# Substitutions in a nanobody against a HigA antidote protein

Our target is an addiction module antidote protein of the HigA family: MLKRNLPPVHPGEILREDYINEHNLTITEVAEGLGIARANLSAIVNGRAGISPEMAVKLAEAFGNTPQFWGNLQKNYELWHAERTVNRSKIRHFWEEWKSVQPT

Our starting nanobody, numbered sequentially along its chain, is this: QVQLQESGGGLVQAGGSLRLSCTYSGQRRGNPVMGWFRQAPGKERETVATIFRSSGYTQYADAVKGRFTISRDNAKDTVYLEMNSLKPEDTAVYYCASGGDPDFNPESANWGQGTQVTVSS

A model of the two together, with the target as the first chain:
């Protein structure tokens, strides 16, 4: 049954809800403050685009946290989805130890 | 200025449960994250769990995963820590905190006064 395999929150939702809307900022004024087009920020906060490393640096500067915080949110989101979509059945295993460990 | 008030601490037997509450008041700007920390005698303060108030995104210390649940009720400006399957090792003063991200800079975070949790064997 479905338990702990729910997708992580999209990083754009955290940006939208916890940093922008909670503080009564607008998409327009945040995009201006970041030096980016409003459409680009809108795509991120609506989950249509991810947070690039360059954007992680800008967000960290703007909101006083770290680029690693934003980058890790994005990385975890992308890895969760990749693990569910990549077909691993035909991927070659290159290391002997990777193939298996014999039970005793 | 953010003010935090913890409640719900006490004495409980091992295996028991307890719910901590933290009410939040004052300026929210720059403080989207609430968290619970704990400090046992002779040890450094450590993170227990954090939650983003608006999105509800949570993180937990490995030692409490599966046993503790952080939640919030934004209508009451309150954050909770449900503690189940308590162990003597969970004995500590539990602090509520607010800050800008889950890694909380202790010098810039806002802290409550703490509530004692004691787990007897």
């Amino acid at each position: 049954m479905l338990k702990r395999n729910l997708p992580p929150v999209h990083p754009g939702e955290i940006l939208r809800e916890d940093y922008i809307n909670e503080h009564n900022l607008t998409i327009t004024e945040v995009a201006e403050g970041l030096g980016i087009a409003r459409a680009n920020l809108s795509a991120i906060v609506n989950g249509r685009a991810g947070i690039s490393p360059e954007m992680a640096v800008k967000l960290a500067e703007a909101f006083g946290n770290t680029p690693q915080f934003w980058g890790n949110l994005q990385k975890n989101y992308e890895l969760w989805h990749a693990e569910r979509t990549v077909n691993r059945s035909k991927i070659r295993h290159f290391w002997e130890e990777w193939k298996s460990v014999q039970p005793t | 200025q953010v003010q935090l008030q913890e409640s719900g601490g006490g004495l409980v037997q091992a295996g028991g449960s307890l719910r901590l509450s933290c009410t939040y008041s004052g300026q929210r700007r720059g403080n989207p994250v609430m968290g619970w920390f704990r400090q046992a005698p002779g040890k450094e303060r450590e993170t227990v769990a954090t939650i983003f108030r608006s999105s509800g995104y949570t993180q937990y210390a490995d030692a409490v995963k599966g046993r503790f649940t952080i939640s919030r009720d934004n209508a009451k400006d309150t954050v909770y820590l449900e503690m189940n399957s308590l162990k003597p090792e969970d004995t500590a003063v539990y602090y509520c905190a607010s800050g800008g991200d889950p890694d909380f800079n202790p010098e810039s975070a806002n802290w409550g006064q703490g509530t004692q949790v004691t787990v007897s064997s």

Every structure and effect here comes from computation, and none from experiment.

## R29L

It is through R29L that we first modify the binder, and its predicted affinity holds steady. Arg29, in CDR1, only grazes the target's His23, and leucine only grazes the neighbouring Glu22, so there seems little to gain or lose. The starting sequence remains the parent, our name for the best design so far.

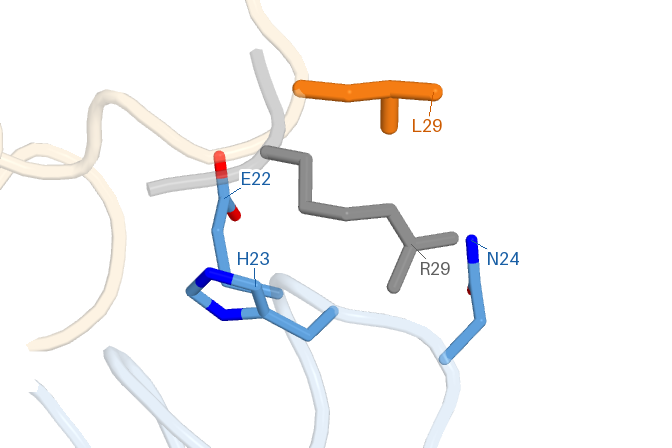
R29L beside Glu22, His23 and Asn24, with the old side chain gray, the new one orange and target residues blue. Only one of the repeated predictions is pictured each time, with dashes for its possible hydrogen bonds; the description keeps to bonds found in a majority of the models.

## Y57I

What Y57I produces is weaker predicted binding. Tyr57, in CDR2, lies against a hydrophobic patch formed by the target's Val9, Ile14 and Leu73. With isoleucine, the model cannot place the binder reliably. Isoleucine is hydrophobic too, but probably lacks the reach and broad face of the ring. We keep tyrosine.

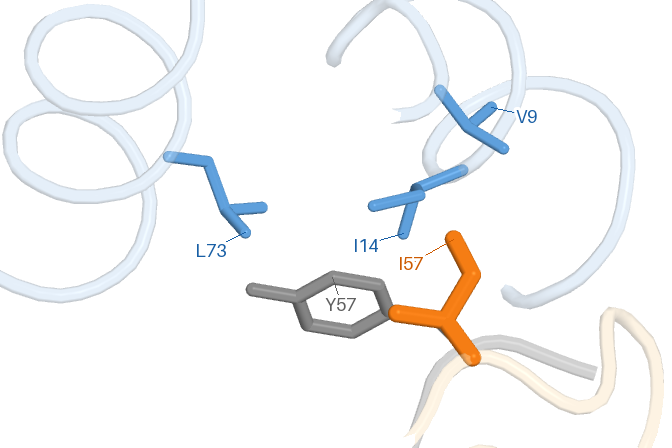
Y57I with the target's Val9, Ile14 and Leu73.

## F104Y

F104Y: a worse binder, by prediction. Phe104, in CDR3, has no lasting contact with the target, yet adding a hydroxyl leaves the binding geometry uncertain. The contacts don't explain this loss, and the parent stands.

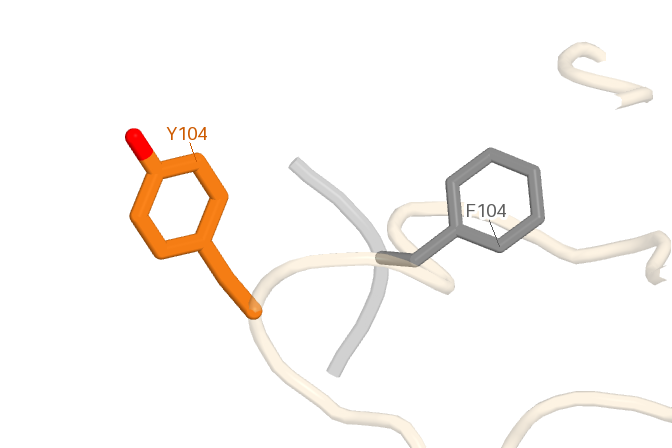
F104Y laid onto the parent's pose, with no target residue close enough to draw.

## G30Y/F52M

For G30Y/F52M, the model expects binding to fall. In CDR1, the backbone of Gly30 hydrogen-bonds to the target's His23. In CDR2, Phe52 nestles among the target's Ile14, Asp18, Tyr19 and Phe69. The new design has no dependable pose and is set aside. Flexible methionine may fill the ring's space poorly, or tyrosine may crowd CDR1, but we cannot separate the two.

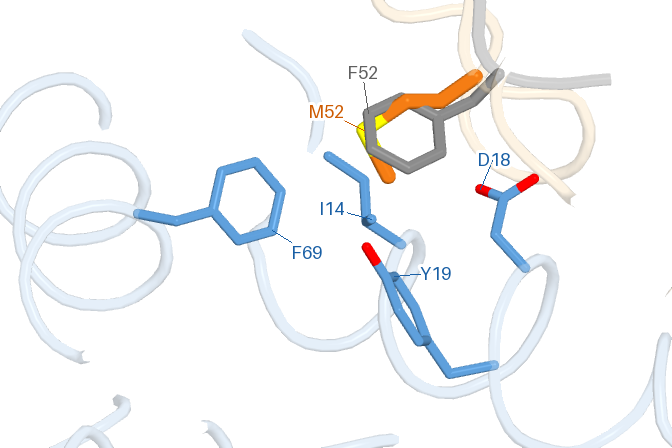
F52M laid onto the parent's pose, among the target's Ile14, Asp18, Tyr19 and Phe69.

## R29T/F52Y

R29T/F52Y is likely, relative to the parent, detrimental to binding. No convincing arrangement of the complex emerges. Since the binder's position 29 tolerates leucine, suspicion falls on position 52, where a hydroxyl could be costly to bury among largely hydrophobic neighbours. Threonine may contribute too, and we keep neither.

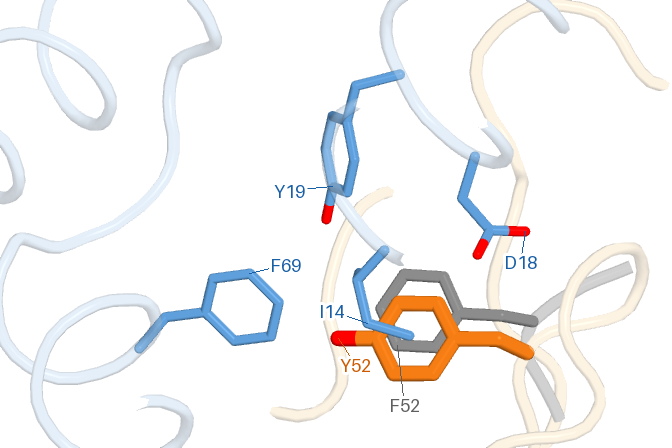
F52Y with the target's Ile14, Asp18, Tyr19 and Phe69.

## R28G/S54F/S55R

We next modify the binder through R28G/S54F/S55R, and its predicted affinity falls. Arg28, in CDR1, merely brushes the target's Glu22, but the CDR2 serines are well engaged. Both hydrogen-bond through their backbones to the target's Asp18, while Ser54 also bonds to Glu22 and Ser55 again to Asp18. The variant cannot be positioned with confidence, perhaps because two bulky side chains overfill this snug turn. The parent stays.

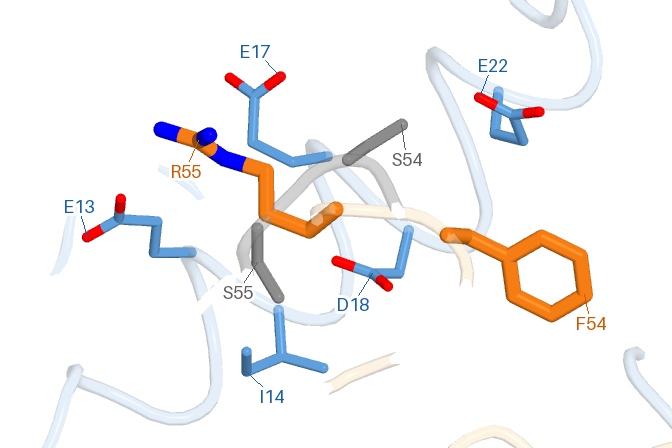
S54F and S55R near the target's Ile14, Glu17, Asp18 and Glu22.

## Y57Q/P102I

What Y57Q/P102I produces in the model is weaker binding. Two of the binder's rings go at once: Tyr57 from its hydrophobic patch, and Pro102, in CDR3, from the target's Phe69. The resulting pose is unresolved. Polar glutamine seems a poor match for that patch, though either substitution could be responsible, and both are dropped.

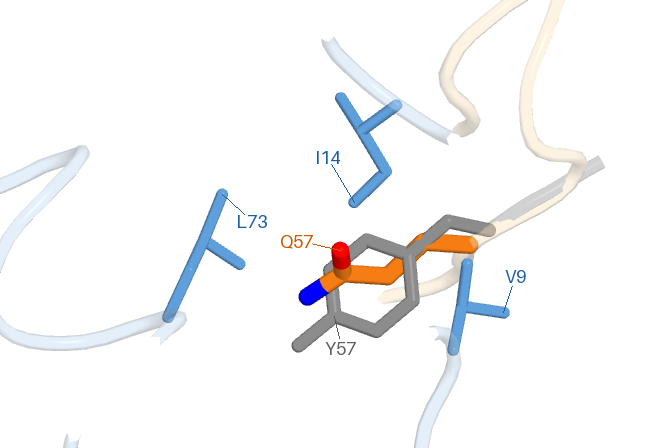
Y57Q laid onto the parent's pose, beside the target's Val9, Ile14 and Leu73.

## S54K/G100N

S54K/G100N: a better binder, by prediction. Lys54 gives up serine's hydrogen bond to the target's Glu22, but still rests on Glu17 and Asp18 and keeps the backbone bond to Asp18. Its positive charge plausibly suits this acidic stretch.

In CDR3, Asn100 preserves glycine's backbone bond to the target's Tyr19 and adds hydrogen bonds to the target backbone at Phe63 and Gly64, using an amide that glycine lacks. Either change could supply the gain, and together they make the new parent.

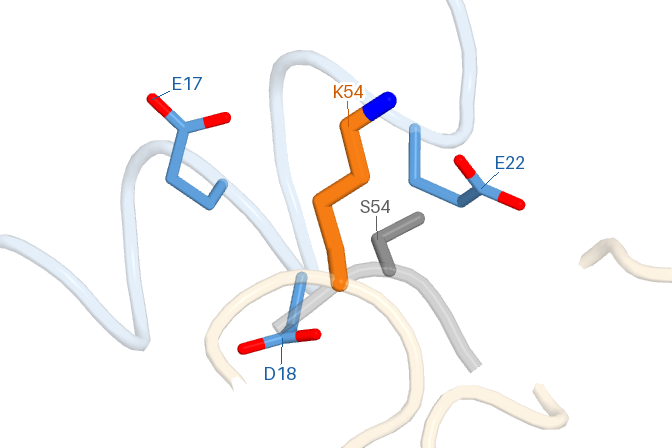
S54K with the target's Glu17, Asp18 and Glu22.

## R29I/N105R

For R29I/N105R, the model expects binding to rise. In this parent Arg29 leans on the target's His23, and isoleucine does likewise. The clearer difference is in CDR3, where Asn105 has no stable partner but the longer arginine donates a hydrogen bond to the backbone of the target's Gly64. That bond may help, although neither substitution is tested alone. We carry both forward.

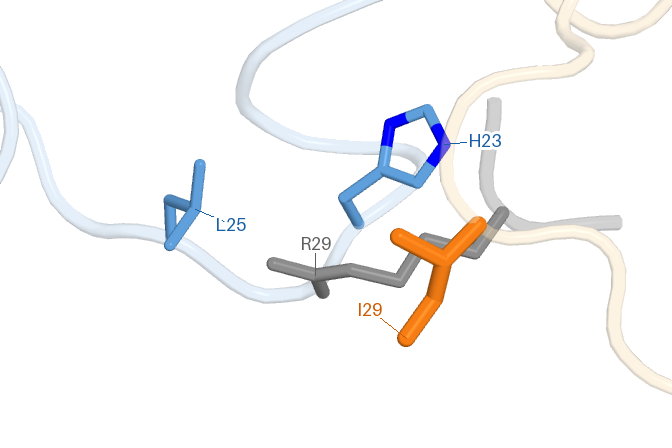
R29I with the target's His23 and Leu25.

## F52Y/S55D

F52Y/S55D is likely, relative to the parent, severely detrimental to binding. The model no longer settles on a pose. Ser55 hydrogen-bonds to the target's Asp18, so aspartate there would probably set one negative charge against another. Tyrosine again brings a hydroxyl into the hydrophobic surroundings of the binder's Phe52. The two costs may add up, and we discard the pair.

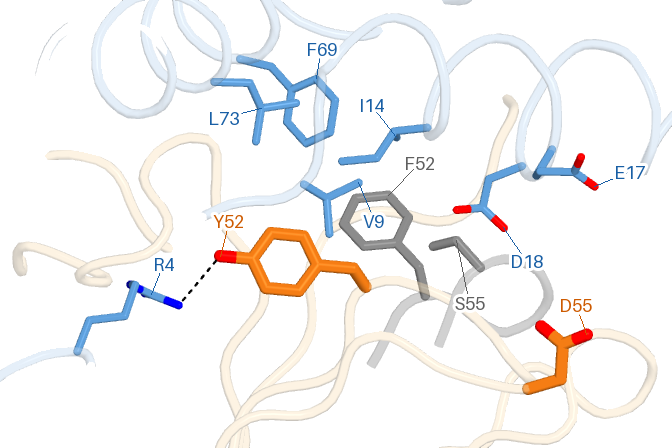
F52Y and S55D amid target residues including Ile14, Glu17, Asp18 and Phe69.

## S55A

It is through S55A alone that we now modify the binder, and its predicted affinity rises. Alanine loses the side-chain hydrogen bond to the target's Asp18, keeps the backbone one, and sits against the target's Ile14. Nearby, the binder's Arg53 gains its own backbone bond to Asp18.

Why might losing a hydrogen bond pay? A hydroxyl must shed water to enter an interface, and a small nonpolar group may be the better bargain here. Ala55 joins the parent.

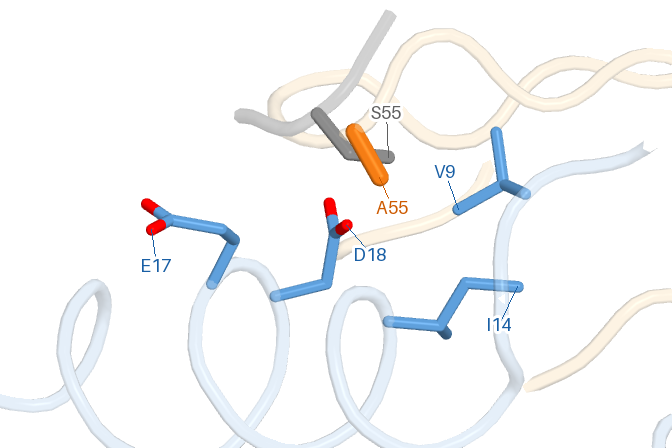
S55A with the target's Val9, Ile14, Glu17 and Asp18.

## V33I/P102L/F104Y

What V33I/P102L/F104Y produces is tighter predicted binding. In CDR1, Val33 hardly reaches the target's Tyr19, whereas Ile33 meets its Phe69. Leu102 gives up proline's contact with that same ring. Tyr104, unlike the phenylalanine before it, spreads across the target's Thr66, Gln68, Phe69 and Asn72, hydrogen-bonding to Asn72.

Other binder residues adjust too. Phe52 trades the target's Tyr19 for Leu73, Lys54 gains a salt bridge to Glu22, Asn100 adds a bond to Tyr19, and Arg105 loses its bond to Gly64.

Remember that F104Y alone is predicted to hurt the starting design. Removing proline may let CDR3 bring tyrosine to the surface, but Ile33 or the intervening substitutions could matter as well. All three enter the parent.

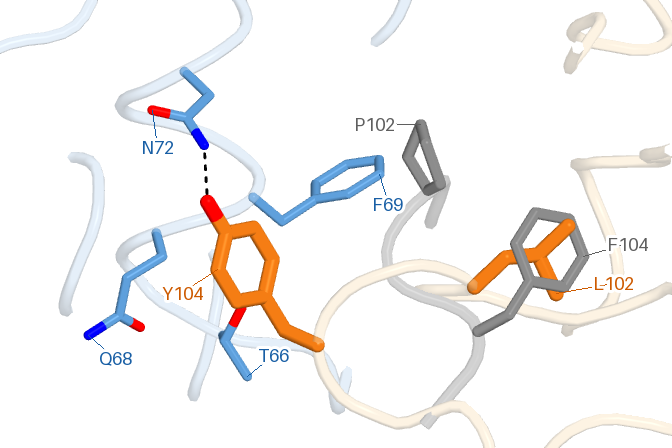
F104Y and P102L by the target's Thr66, Gln68, Phe69 and Asn72, with the old binder laid onto the new pose.

## G30L

G30L: essentially no change in predicted binding. Glycine's backbone bond to the target's His23 gives way to leucine packing against that residue, while the binder's Ile29 loses its hold there. It looks like an even exchange, and we keep glycine.

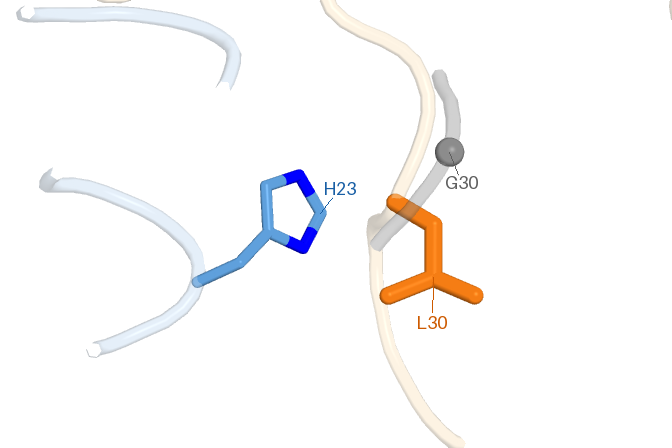
G30L with the target's His23.

## Q59D/Y104T

For Q59D/Y104T, the model expects binding to fall. Gln59, in CDR2, skims the target's Leu73 and Asn76, and aspartate loses even that. Thr104 hydrogen-bonds to the target's Thr66 but gives up tyrosine's broad coverage, and the binder's Asp101 loses its bond to the Thr66 backbone. The smaller side chain at 104 is a plausible cause, though the new charge at 59 may share the blame. Neither is retained.

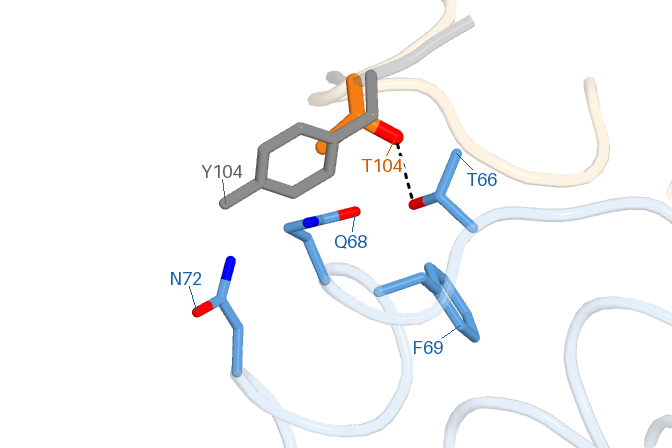
Y104T with the target's Thr66, Gln68, Phe69 and Asn72.

## D101S

D101S is likely, relative to the parent, detrimental to binding. Asp101, in CDR3, touches the target's Asn65 and Phe69 and hydrogen-bonds to both the backbone and side chain of Thr66. Serine keeps only the Phe69 contact.

The binder's Asn100 and Tyr104 also lose packing against the target's Asn65 and Thr66, respectively. New bonds from Asn100 and Arg105 to the target's Gly64 backbone apparently don't compensate. This single substitution suggests that the carboxylate anchors CDR3, so Asp101 stays.

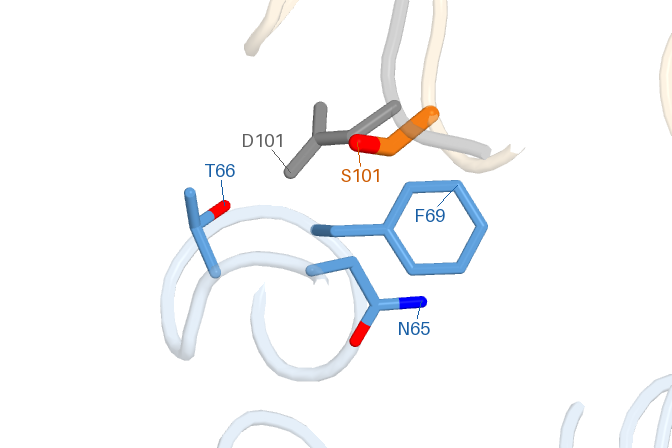
D101S with the target's Asn65, Thr66 and Phe69.

## G30H/F52N

We modify the binder through G30H/F52N, and its predicted affinity falls steeply. His30 loses glycine's bond to the target's His23 and finds no replacement. Asn52 retains the target's Asp18 but abandons Ile14, Phe69 and Leu73, and the binder's Asn100 loses a bond to Asn65. A small polar amide probably leaves that hydrophobic surface poorly covered, although histidine may add to the damage. The parent is unchanged.

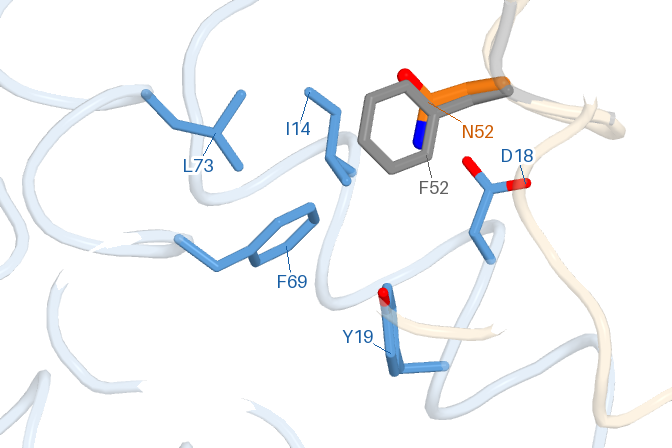
F52N with the target's Ile14, Asp18, Tyr19, Phe69 and Leu73.

## Y104R

What Y104R produces is practically unaltered binding in the model. Arginine still lies along the target's Thr66 and Gln68, but lets go of Phe69 and Asn72. Tyrosine's hydrogen bond therefore seems dispensable, and another large side chain can apparently serve. With no gain, we keep Tyr104.

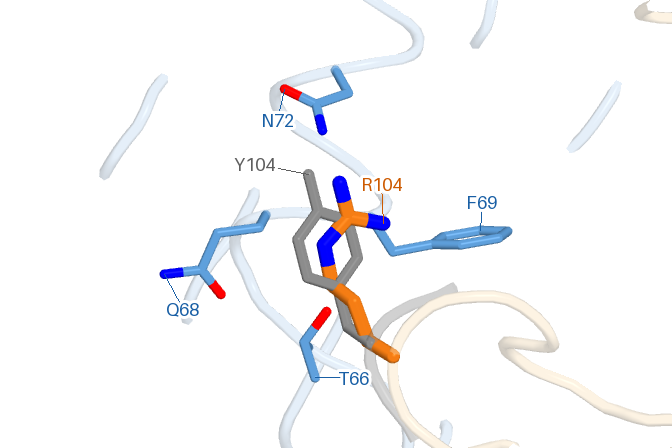
Y104R with the target's Thr66, Gln68, Phe69 and Asn72.

## K54L/Y104F

K54L/Y104F: about the same predicted binding. Leu54 preserves lysine's packing and its backbone bond to the target's Asp18, without the salt bridge to Glu22. Phe104 makes no persistent contact.

Elsewhere in the binder, Leu102 reaches the target's Phe69, Tyr57 leaves Leu73, and Asn100 swaps side-chain bonds to Tyr19 and Asn65 for bonds involving backbone atoms, with Gly64 and Asn65. These shifts may offset the losses, and the parent stands.

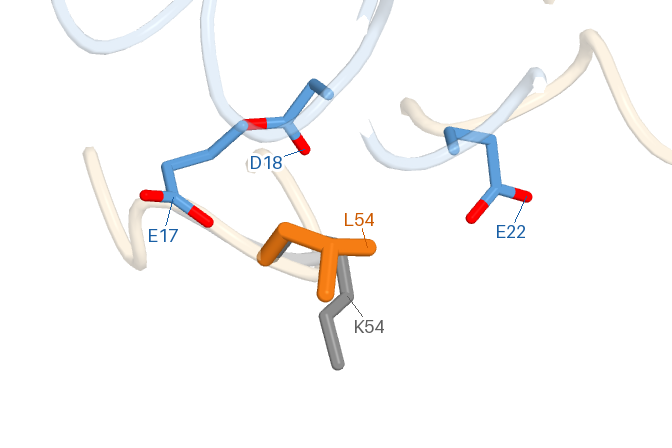
K54L with the target's Glu17, Asp18 and Glu22.

## R29I/V33I/S54K/S55A/G100N/P102L/F104Y/N105R

Together, the retained substitutions give our best design, which has a confidently modelled interface and is predicted to bind far better than the start: QVQLQESGGGLVQAGGSLRLSCTYSGQRIGNPIMGWFRQAPGKERETVATIFRKAGYTQYADAVKGRFTISRDNAKDTVYLEMNSLKPEDTAVYYCASGNDLDYRPESANWGQGTQVTVSS

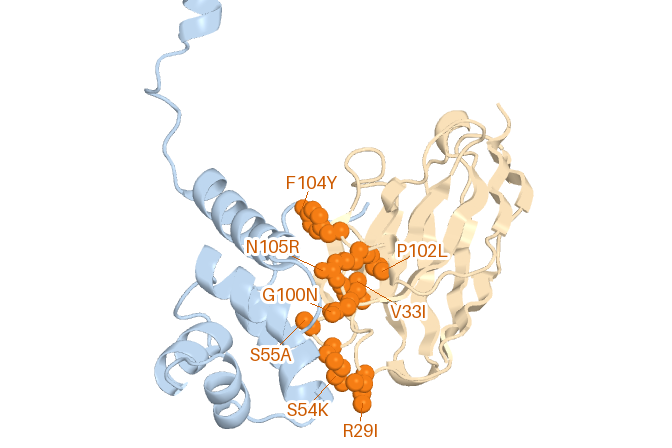
The whole final complex, with the target pale blue, the binder pale orange and side chains that differ from the start as orange spheres.

So what does this target want? In CDR2, the predictions favor Phe52 and Tyr57, whose rings cover the hydrophobic surface around the target's Ile14 and Leu73. Between them, they favor a turn that offers backbone hydrogen bonds to the target's Asp18, with small, nonpolar alanine at 55. Lysine suits position 54, though its charge appears optional.

In CDR3, they favor Asp101 bonding to the target's Thr66. Asn100 supplies further hydrogen bonds and Ile33, from CDR1, covers the target's Phe69, although neither is tested alone, nor are Leu102 and Arg105. Position 104 depends on its surroundings: in the final loop, tyrosine and arginine do about equally well. Positions 29 and 30, near the target's His23, allow some latitude.

The predictions argue against replacing the rings at 52 and 57 or shortening Asp101 to serine. With less certainty, since these come in combinations, they also discourage bulky or charged residues at 55 and a small one at 104.